# Designing a nanobody against a Rhizobiaceae phosphohydrolase

Target phosphohydrolase: MTIALPRLCADSVLTVWNGGSVIDMAQPDAAVVCFHEIANTLSKISRFNGRNDGPALSVAQHCTMGAQAIINERHGTLPARLFLLHDAHEWILGDLITPAAQLFAKRAGSPQLLDAIAQCKAGWDEAIYQAANLPVPALWTNQQRKLVKDMDGRMLVAEAVALFGPGAAGKFPRWNRPKTTGEIKPWKAERAEKEFKKLAYRLIGEDLILEQASLSALARQLR

Starting nanobody, numbered sequentially along the chain: QVQLVESGGGLVQAGGSLRLSCAASGSISKFHATGWYRQAPGKQRELVAAIFRRRGILYADSVKGRFTISRDNAKNTVYLQMNSLKPGDTAVYYCNLIFPNEDGRINYWGQGTQVTVSS

Folding the sequences together gives this model.
């Protein structure tokens, strides 16, 4: 590795990975990022903590359909690339829903816990966006931040309506339906992974993704 | 179809420097990276450094700060500059081509070049 990103904490926080390797979650590292693994992992993480009665809607489908909606709305490929990866840190950190994080912070008597969670996400976002040759979130323009945040909110409402019924929109009186390709119906994990990869190849680049997969394999060999 | 020629090895005193070359010929458009490996007597072959076409450079911790990998695209040649050499760097050094992990991939190895570091 040429230059390491700042550690998130002094102690190692190890997690087991495919093939028996380990990754230190406390050390964000662009060299260990693998977009194939991101696609695979995000296809198995459920939106809304899996609370809908039917099949789960995956984070991979959310990212894929939202990025395509940005393209369909003519906002350009760069914001779509940024959106595609905005939840990719869940590939290593998992999904911690906002109400749970708030509960933990309140139980601990420490609002600083919320800042710590945000810092951990930001550290892994830096690694992921560097690996994709994209601007890290600290360098986004205000327009880029707004586009990603607004699409994420609009996708949330559209997903809630699709999974829980039209009454779910009543909590969000001013929202514009995103111009998705197709209806929001839960994809099986295999399809969600495939569609995420297909769009990532188109938006980020197949050669980049394949080279990054080779890099991550070698980087883990060195550890 | 692809040939690799390593050169630049030799005998050097501890603290000295050597520059290894890996010249590639043939069709190299499919390769992602060139890697330098080394094998000391009685030990397993280990990765020392790799240079990717678009993703940057990796170094083993044991050589970081002392070794530098670089590429000359006009000559299709990858170099390993080895500074502050130690007796523990004594090994046969090999270059290898690294390509996408797909069915039918082929690993190409050079013949190796001996590096001996005396104390």
């Amino acid at each position: 590795m040429t230059i390491a990103l700042p550690r998130l904490c002094a102690d190692s926080v190890l997690t087991v990975w495919n093939g028996g390797s380990v990754i230190d979650m406390a050390q964000p590292d662009a060299a260990v990022v693998c977009f194939h693994e991101i696609a695979n992992t995000l296809s198995k993480i459920s939106r809304f903590n899996g609370r809908n009665d039917g099949p789960a809607l995956s984070v991979a489908q959310h990212c894929t359909m939202g990025a395509q909606a940005i393209i369909n709305e003519r906002h350009g490929t760069l914001p779509a690339r940024l959106f595609l990866l905005h939840d990719a840190h869940e590939w290593i950190l998992g999904d911690l829903i906002t109400p749970a994080a708030q509960l933990f912070a309140k139980r601990a008597g420490s609002p600083q816990l919320l800042d710590a969670i945000a810092q951990c996400k930001a550290g892994w976002d830096e690694a992921i966006y560097q690996a994709a040759n994209l601007p890290v979130p600290a360098l986004w323009t205000n327009q880029q931040r707004k586009l990603v945040k607004d699409m994420d909110g609009r996708m949330l409402v559209a997903e809630a309506v699709a999974l829980f019924g039209p009454g779910a929109a009543g909590k969000f009186p001013r929202w514009n339906r995103p111009k998705t390709t197709g209806e929001i119906k839960p994809w099986k994990a295999e399809r969600a992974e495939k569609e995420f990869k297909k769009l990532a190849y188109r938006l980020i680049g197949e050669d980049l993704i394949l080279e990054q997969a080779s890099l991550s394999a070698l980087a883990r060999q060195l550890r | 179809q692809v040939q690799l020629v390593e050169s630049g090895g030799g005998l050097v005193q501890a603290g000295g420097s050597l520059r290894l070359s890996c010249a590639a010929s043939g069709s190299i458009s499919k390769f992602h990276a060139t890697g330098w490996y080394r094998q000391a007597p009685g030990k397993q072959r280990e990765l020392v450094a790799a240079i990717f076409r678009r993703r940057g450079i990796l170094y083993a911790d044991s050589v970081k700060g002392r070794f530098t990998i670089s590429r000359d695209n006009a000559k299709n040649t990858v170099y390993l500059q080895m500074n502050s050499l130690k007796p523990g760097d004594t090994a046969v050094y090999y270059c290898n081509l690294i390509f996408p992990n797909e069915d039918g991939r082929i690993n190409y190895w050079g013949q190796g070049t001996q590096v001996t570091v005396s104390s």

All structures here are computed, and every binding outcome is a prediction drawn from them, not a measurement.

## Step 1: R54S+R55G

The starting design is the first reference. In its CDR2, Arg54 forms salt bridges with target Asp207 and Glu211, while Arg55 hydrogen-bonds to target Ala131, Asn133 and Gln212. If R54S+R55G goes ahead, the reference is predicted to remain by far the better binder. The variant has no reliable pose, perhaps because so many polar contacts are removed together.

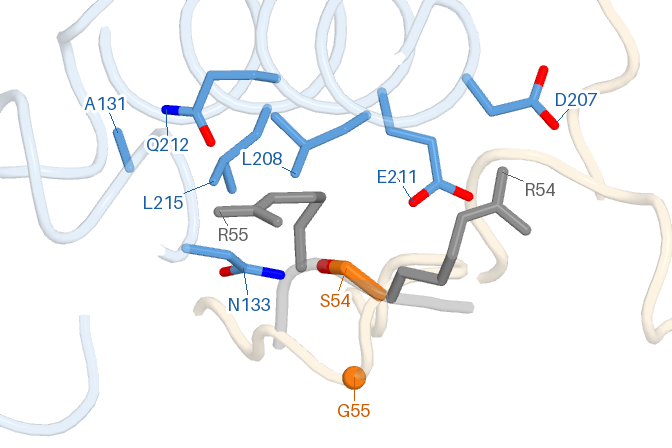
R54S+R55G laid onto the earlier pose near target Asp207, Glu211 and Gln212, with old side chains gray, new ones orange and target residues blue. These views use one predicted model apiece and draw its polar contacts as dashes; the text follows the consensus of the predictions, so the two can differ.

## Step 2: H32R

Binder His32, in CDR1, lies against target Leu210 and Glu211 and hydrogen-bonds to Ser214. The predicted affinity of the H32R variant comes out behind that of the reference. No dependable pose emerges, so nearby acidic residues are apparently not enough to favor arginine here.

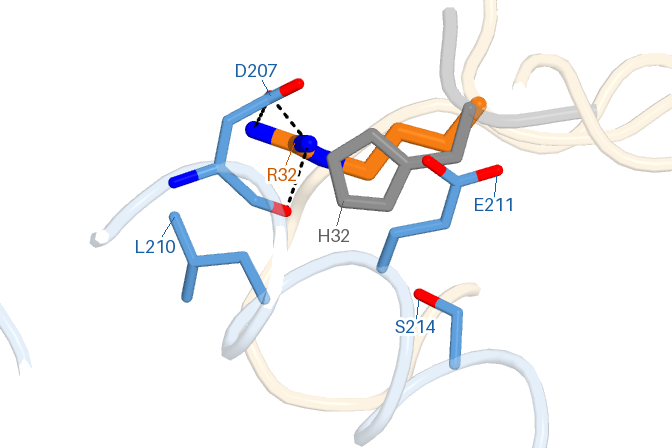
H32R beside target Asp207, Leu210, Glu211 and Ser214.

## Step 3: H32M

The same histidine now gives way to flexible, nonpolar methionine. With H32M in place, the target is predicted to be engaged worse than by the reference. The pose is uncertain, and losing the hydrogen bond to target Ser214 may contribute.

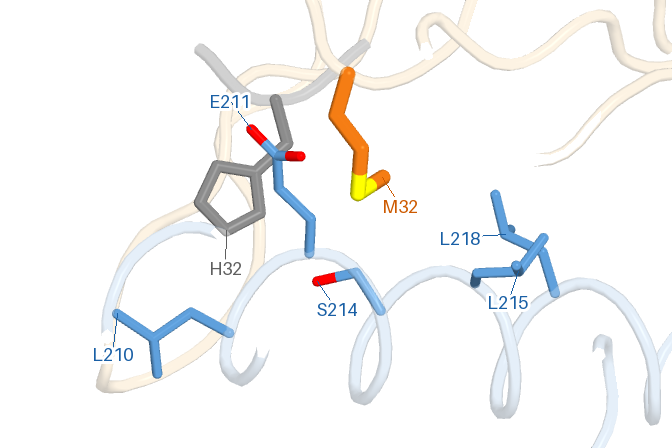
H32M beside target Leu210, Glu211 and Ser214.

## Step 4: E102F

Binder Glu102, in CDR3, makes no lasting contact with the target. When E102F is introduced, predicted binding improves, and the variant becomes the reference. Phe102 rests on target Ser214, Ala217 and Leu218, and the backbone of binder Gly104 gains a hydrogen bond to target Gln221. The ring probably helps by covering nonpolar helix surface that suits a carboxylate poorly.

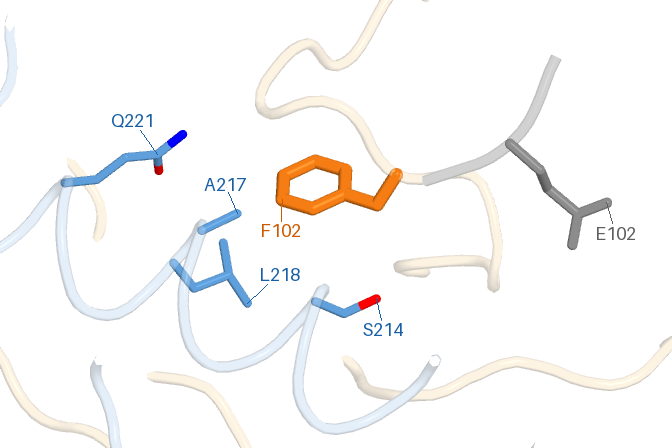
E102F near target Ser214, Ala217 and Leu218, with the old binder laid onto the new pose.

## Step 5: R53K+P100V

The backbone of binder Arg53, in CDR2, hydrogen-bonds to target Glu211, and Pro100, in CDR3, grazes target Ser214. What R53K+P100V produces is much weaker predicted binding than the reference shows. No credible pose is found, and this step alone cannot separate the replacements.

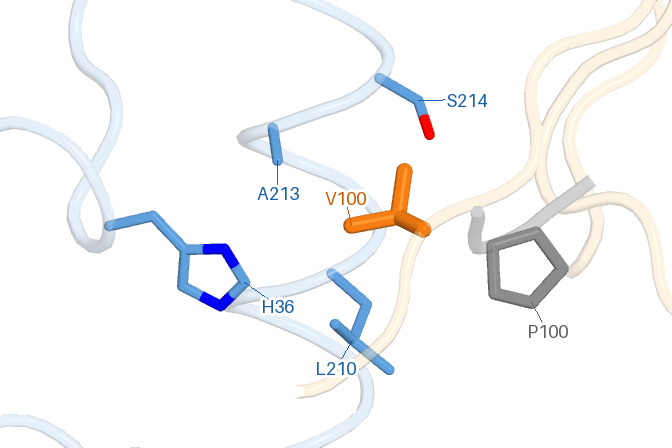
P100V near target His36, Leu210, Ala213 and Ser214.

## Step 6: L58D+G104A

Binder Leu58, in CDR2, sits against target Leu215, Leu218, Ala219 and Leu222, while Gly104 makes its backbone bond to target Gln221. If L58D+G104A goes ahead, the reference is expected to be much the better binder. The variant's pose is unresolved. Burying a charge among leucines is likely costly, though alanine could also strain the CDR3 loop.

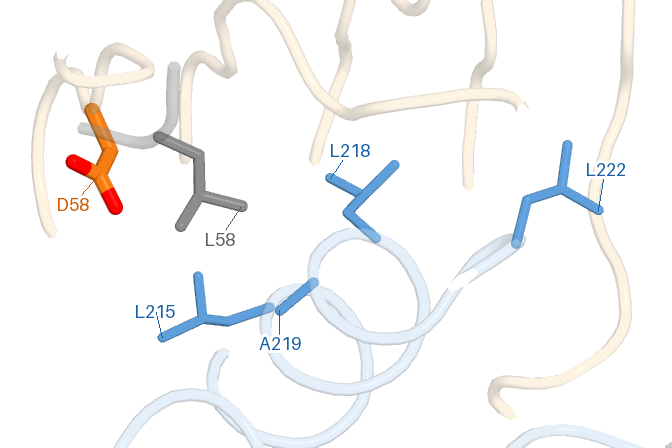
L58D beside target Leu215, Leu218, Ala219 and Leu222.

## Step 7: P100V

Binder Pro100, in slight contact with target Ser214, is now replaced alone. The computed affinity of the P100V variant falls far behind that of the reference, with no trustworthy pose. So light a contact does not explain the loss; proline may instead be holding the loop in shape. Step 5 therefore says little about R53K.

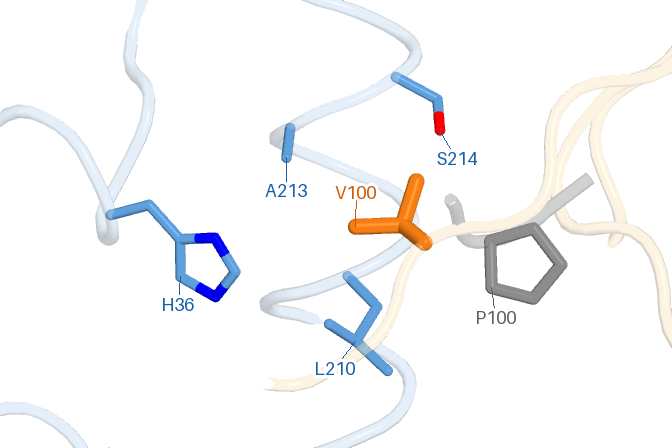
P100V with target His36, Leu210, Ala213 and Ser214.

## Step 8: H32R+P100V

Binder His32 contacts target Leu210, Glu211 and Ser214, and Pro100 also brushes Ser214. With H32R+P100V in place, the target is predicted to be engaged better than by the reference, and both replacements are carried forward.

Arg32 forms salt bridges with target Asp207 and Glu211, and Val100 meets target Leu210. Binder Tyr37 gains a hydrogen bond to target Gln221, and Phe102 reaches target Lys194. Each replacement was unfavorable alone, although H32R was tested before Phe102 arrived. Together they may support a shifted fit that neither sustains separately.

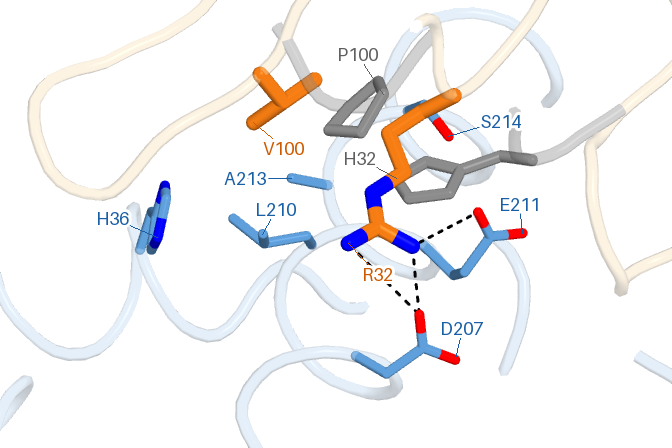
H32R+P100V around target Asp207, Leu210, Glu211 and Ser214.

## Step 9: R32P

Binder Arg32 now touches target Leu210 and pairs with Asp207 and Glu211. When R32P is introduced into the reference, predicted binding is greatly weakened. No convincing pose remains. Proline cannot form those salt bridges and may also distort CDR1.

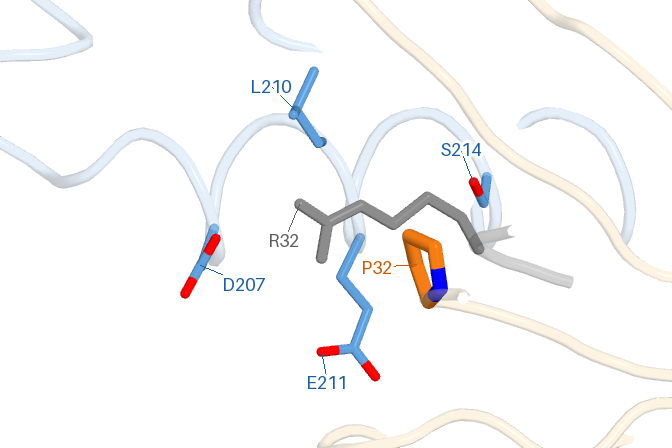
R32P near target Asp207, Leu210 and Glu211.

## Step 10: R53H+L58I

Binder Arg53 only skims target Asp207 and Glu211, whereas Leu58 lies on target Leu218, Ala219 and Leu222. What R53H+L58I produces is far weaker predicted binding than the reference shows, with no reliable pose. Either the loss of charge near the acidic residues or isoleucine's different branching could be responsible.

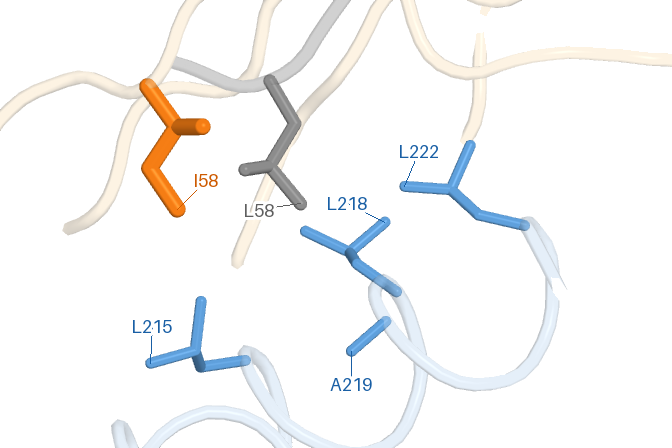
L58I beside target Leu215, Leu218, Ala219 and Leu222.

## Step 11: F52L+R54S

In CDR2, binder Phe52 covers target Ser214, Leu215 and Leu218. Arg54 has a salt bridge to target Asp207 and a backbone hydrogen bond to Glu211. If F52L+R54S goes ahead, the reference is predicted to be outperformed, so this variant takes its place.

Leu52 keeps the ring's partners and adds target Glu211. Ser54 retains the backbone bond and hydrogen-bonds to Glu211 through its side chain, while binder Ala50 reaches target Leu218. Smaller side chains may let the loop sit closer, though neither replacement can be credited alone.

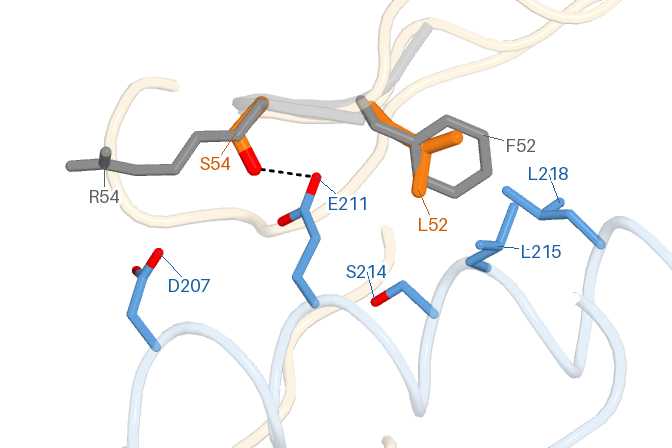
F52L+R54S against target Asp207, Glu211, Ser214, Leu215 and Leu218.

## Step 12: R55G+R105P

Binder Arg55 contacts target Glu211 and hydrogen-bonds to Gln212, and Arg105, in CDR3, leans on target Ala217. The predicted affinity of the R55G+R105P variant comes out far behind that of the reference. Neither new residue keeps a steady target contact, and the hydrogen bond from binder Arg53 and the salt bridge from Arg32 to target Glu211 both disappear. Either replacement could be reshaping its loop.

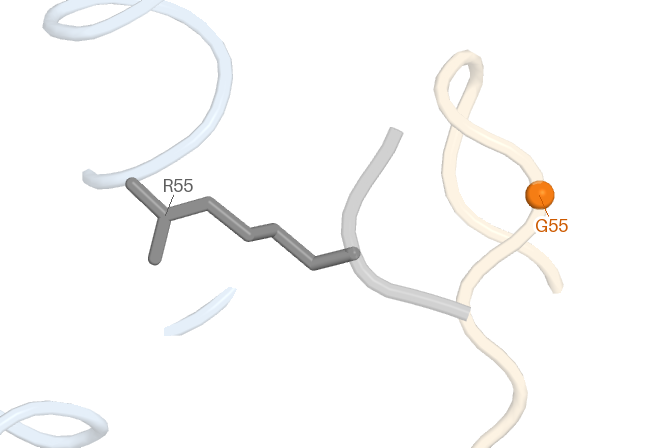
R55G with the old binder laid onto the new pose and no target residue close enough to draw.

## Step 13: R55G

Binder Arg55, with its bonds to target Glu211 and Gln212, is now replaced alone. With R55G in place, the target is predicted to be engaged better than by the reference, and the variant becomes the new reference.

Gly55 has no steady target contact. Binder Leu58 regains target Leu215, but Arg32 loses its salt bridge to target Glu211 and Leu52 loses some packing, so contacts do not readily explain the gain. Glycine may ease the CDR2 turn. The result implicates R105P in step 12. It also shows the importance of context, since Ser54 and Gly55 were unfavorable together in step 1.

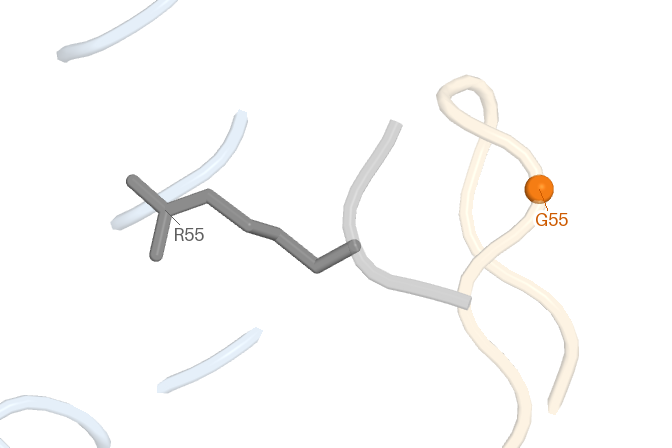
R55G, again with the old binder laid onto the new pose and no target residue within drawing range.

## Step 14: V100I+F102Q

Binder Val100 touches target Leu210. Phe102 by now nestles among target Lys194, Lys197, Lys198 and Tyr201, with a backbone hydrogen bond to Lys197. What V100I+F102Q produces is much weaker predicted binding than the reference shows.

Ile100 shifts to target Ala213 and Ser214. Gln102 keeps the backbone bond and Tyr201 contact and hydrogen-bonds to target Glu206, but no longer packs against the lysines. A ring probably suits their long aliphatic stems better, although the shift at position 100 may also matter.

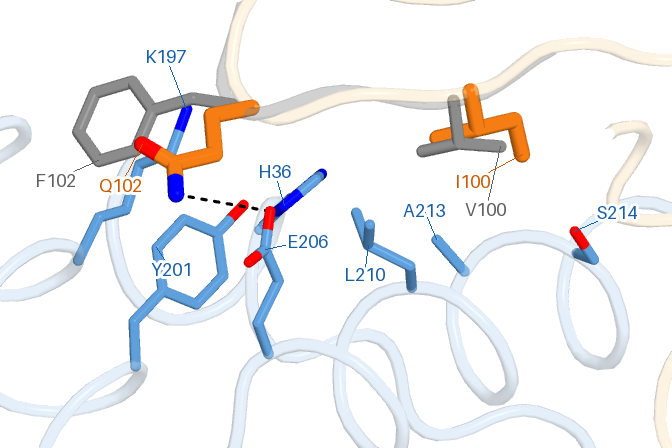
V100I+F102Q near target Lys197, Tyr201, Glu206, Leu210, Ala213 and Ser214.

## Step 15: R32E+R105D

Binder Arg32 contacts target Leu210 and pairs with Asp207, while Arg105 rests on target Ala217. When R32E+R105D is introduced into the reference, predicted binding is sharply weakened.

Glu32 merely grazes target Leu210 and Ser214, and binder Leu47 and Leu58 lose some packing. New salt bridges, from Asp105 to target Arg220 and from binder Arg53 to target Asp207, do not compensate. Repulsion between Glu32 and the target's acidic patch is plausible but not isolated.

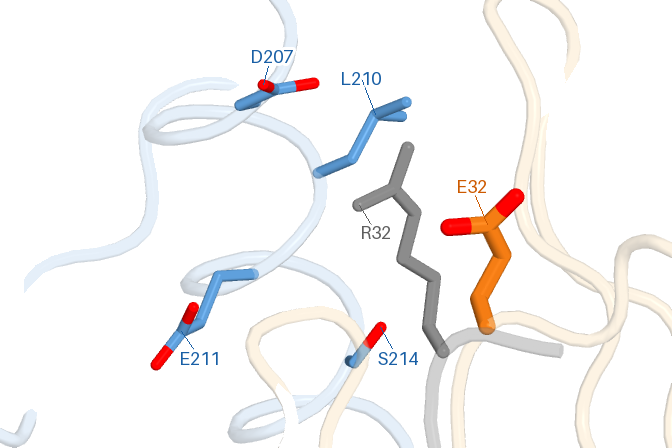
R32E near target Asp207, Leu210, Glu211 and Ser214.

## Step 16: N101T

Binder Asn101, in CDR3, lightly touches target His36, Tyr201 and Leu210. If N101T goes ahead, the reference is predicted to remain the better binder. Thr101 makes the same faint contacts, which leaves the loss unexplained; its branched side chain might alter the loop's shape.

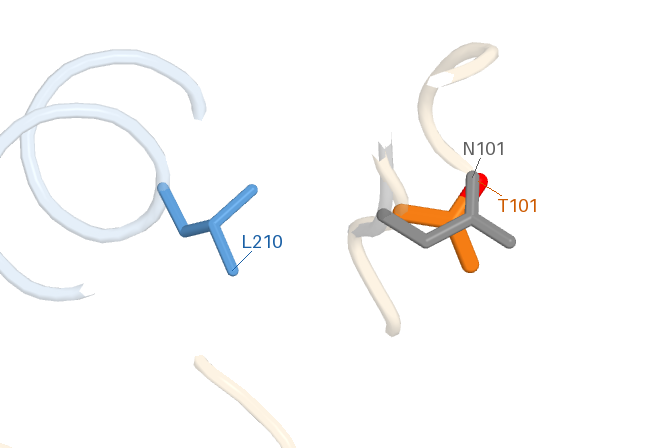
N101T beside target Leu210.

## The final design

The best design comes from step 13 and carries H32R+F52L+R54S+R55G+P100V+E102F. It has a confidently modelled interface and is predicted to bind far better than the starting nanobody.

Final sequence: QVQLVESGGGLVQAGGSLRLSCAASGSISKFRATGWYRQAPGKQRELVAAILRSGGILYADSVKGRFTISRDNAKNTVYLQMNSLKPGDTAVYYCNLIFVNFDGRINYWGQGTQVTVSS

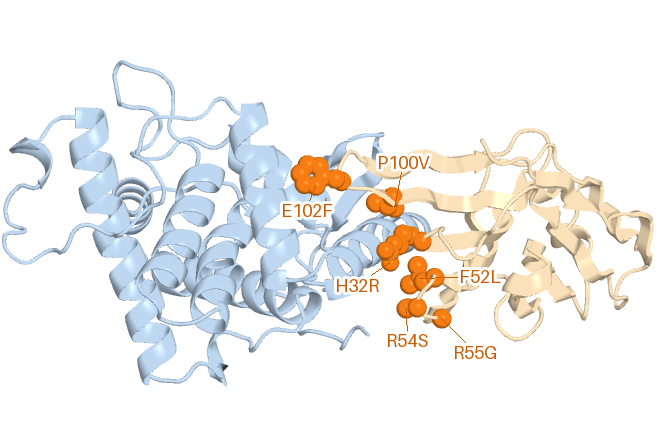
The final complex, with the target pale blue, the binder pale orange and side chains that differ from the start as orange spheres.

## What this target wants from a binder

The predictions favor nonpolar side chains along the target helix bearing Leu215, Leu218 and Leu222, supplied by binder Leu47, Ala50, Leu52, Leu58 and Ile98. Binder Tyr37 adds a hydrogen bond to target Gln221. At the helix's acidic end, they favor binder Arg32 facing Asp207, provided Val100 accompanies it against Leu210, and a small polar Ser54 facing Glu211. Binder position 102 suits an aromatic ring, finally lodged among the target's lysines and Tyr201. Glycine is favored at binder position 55 once the other replacements are present.

The predictions argue against proline at binder positions 32 or 105, threonine at 101 and, less certainly, acidic residues at 32 or 58. They also caution against discarding a replacement after a single test, because its effect can reverse when its neighbors change.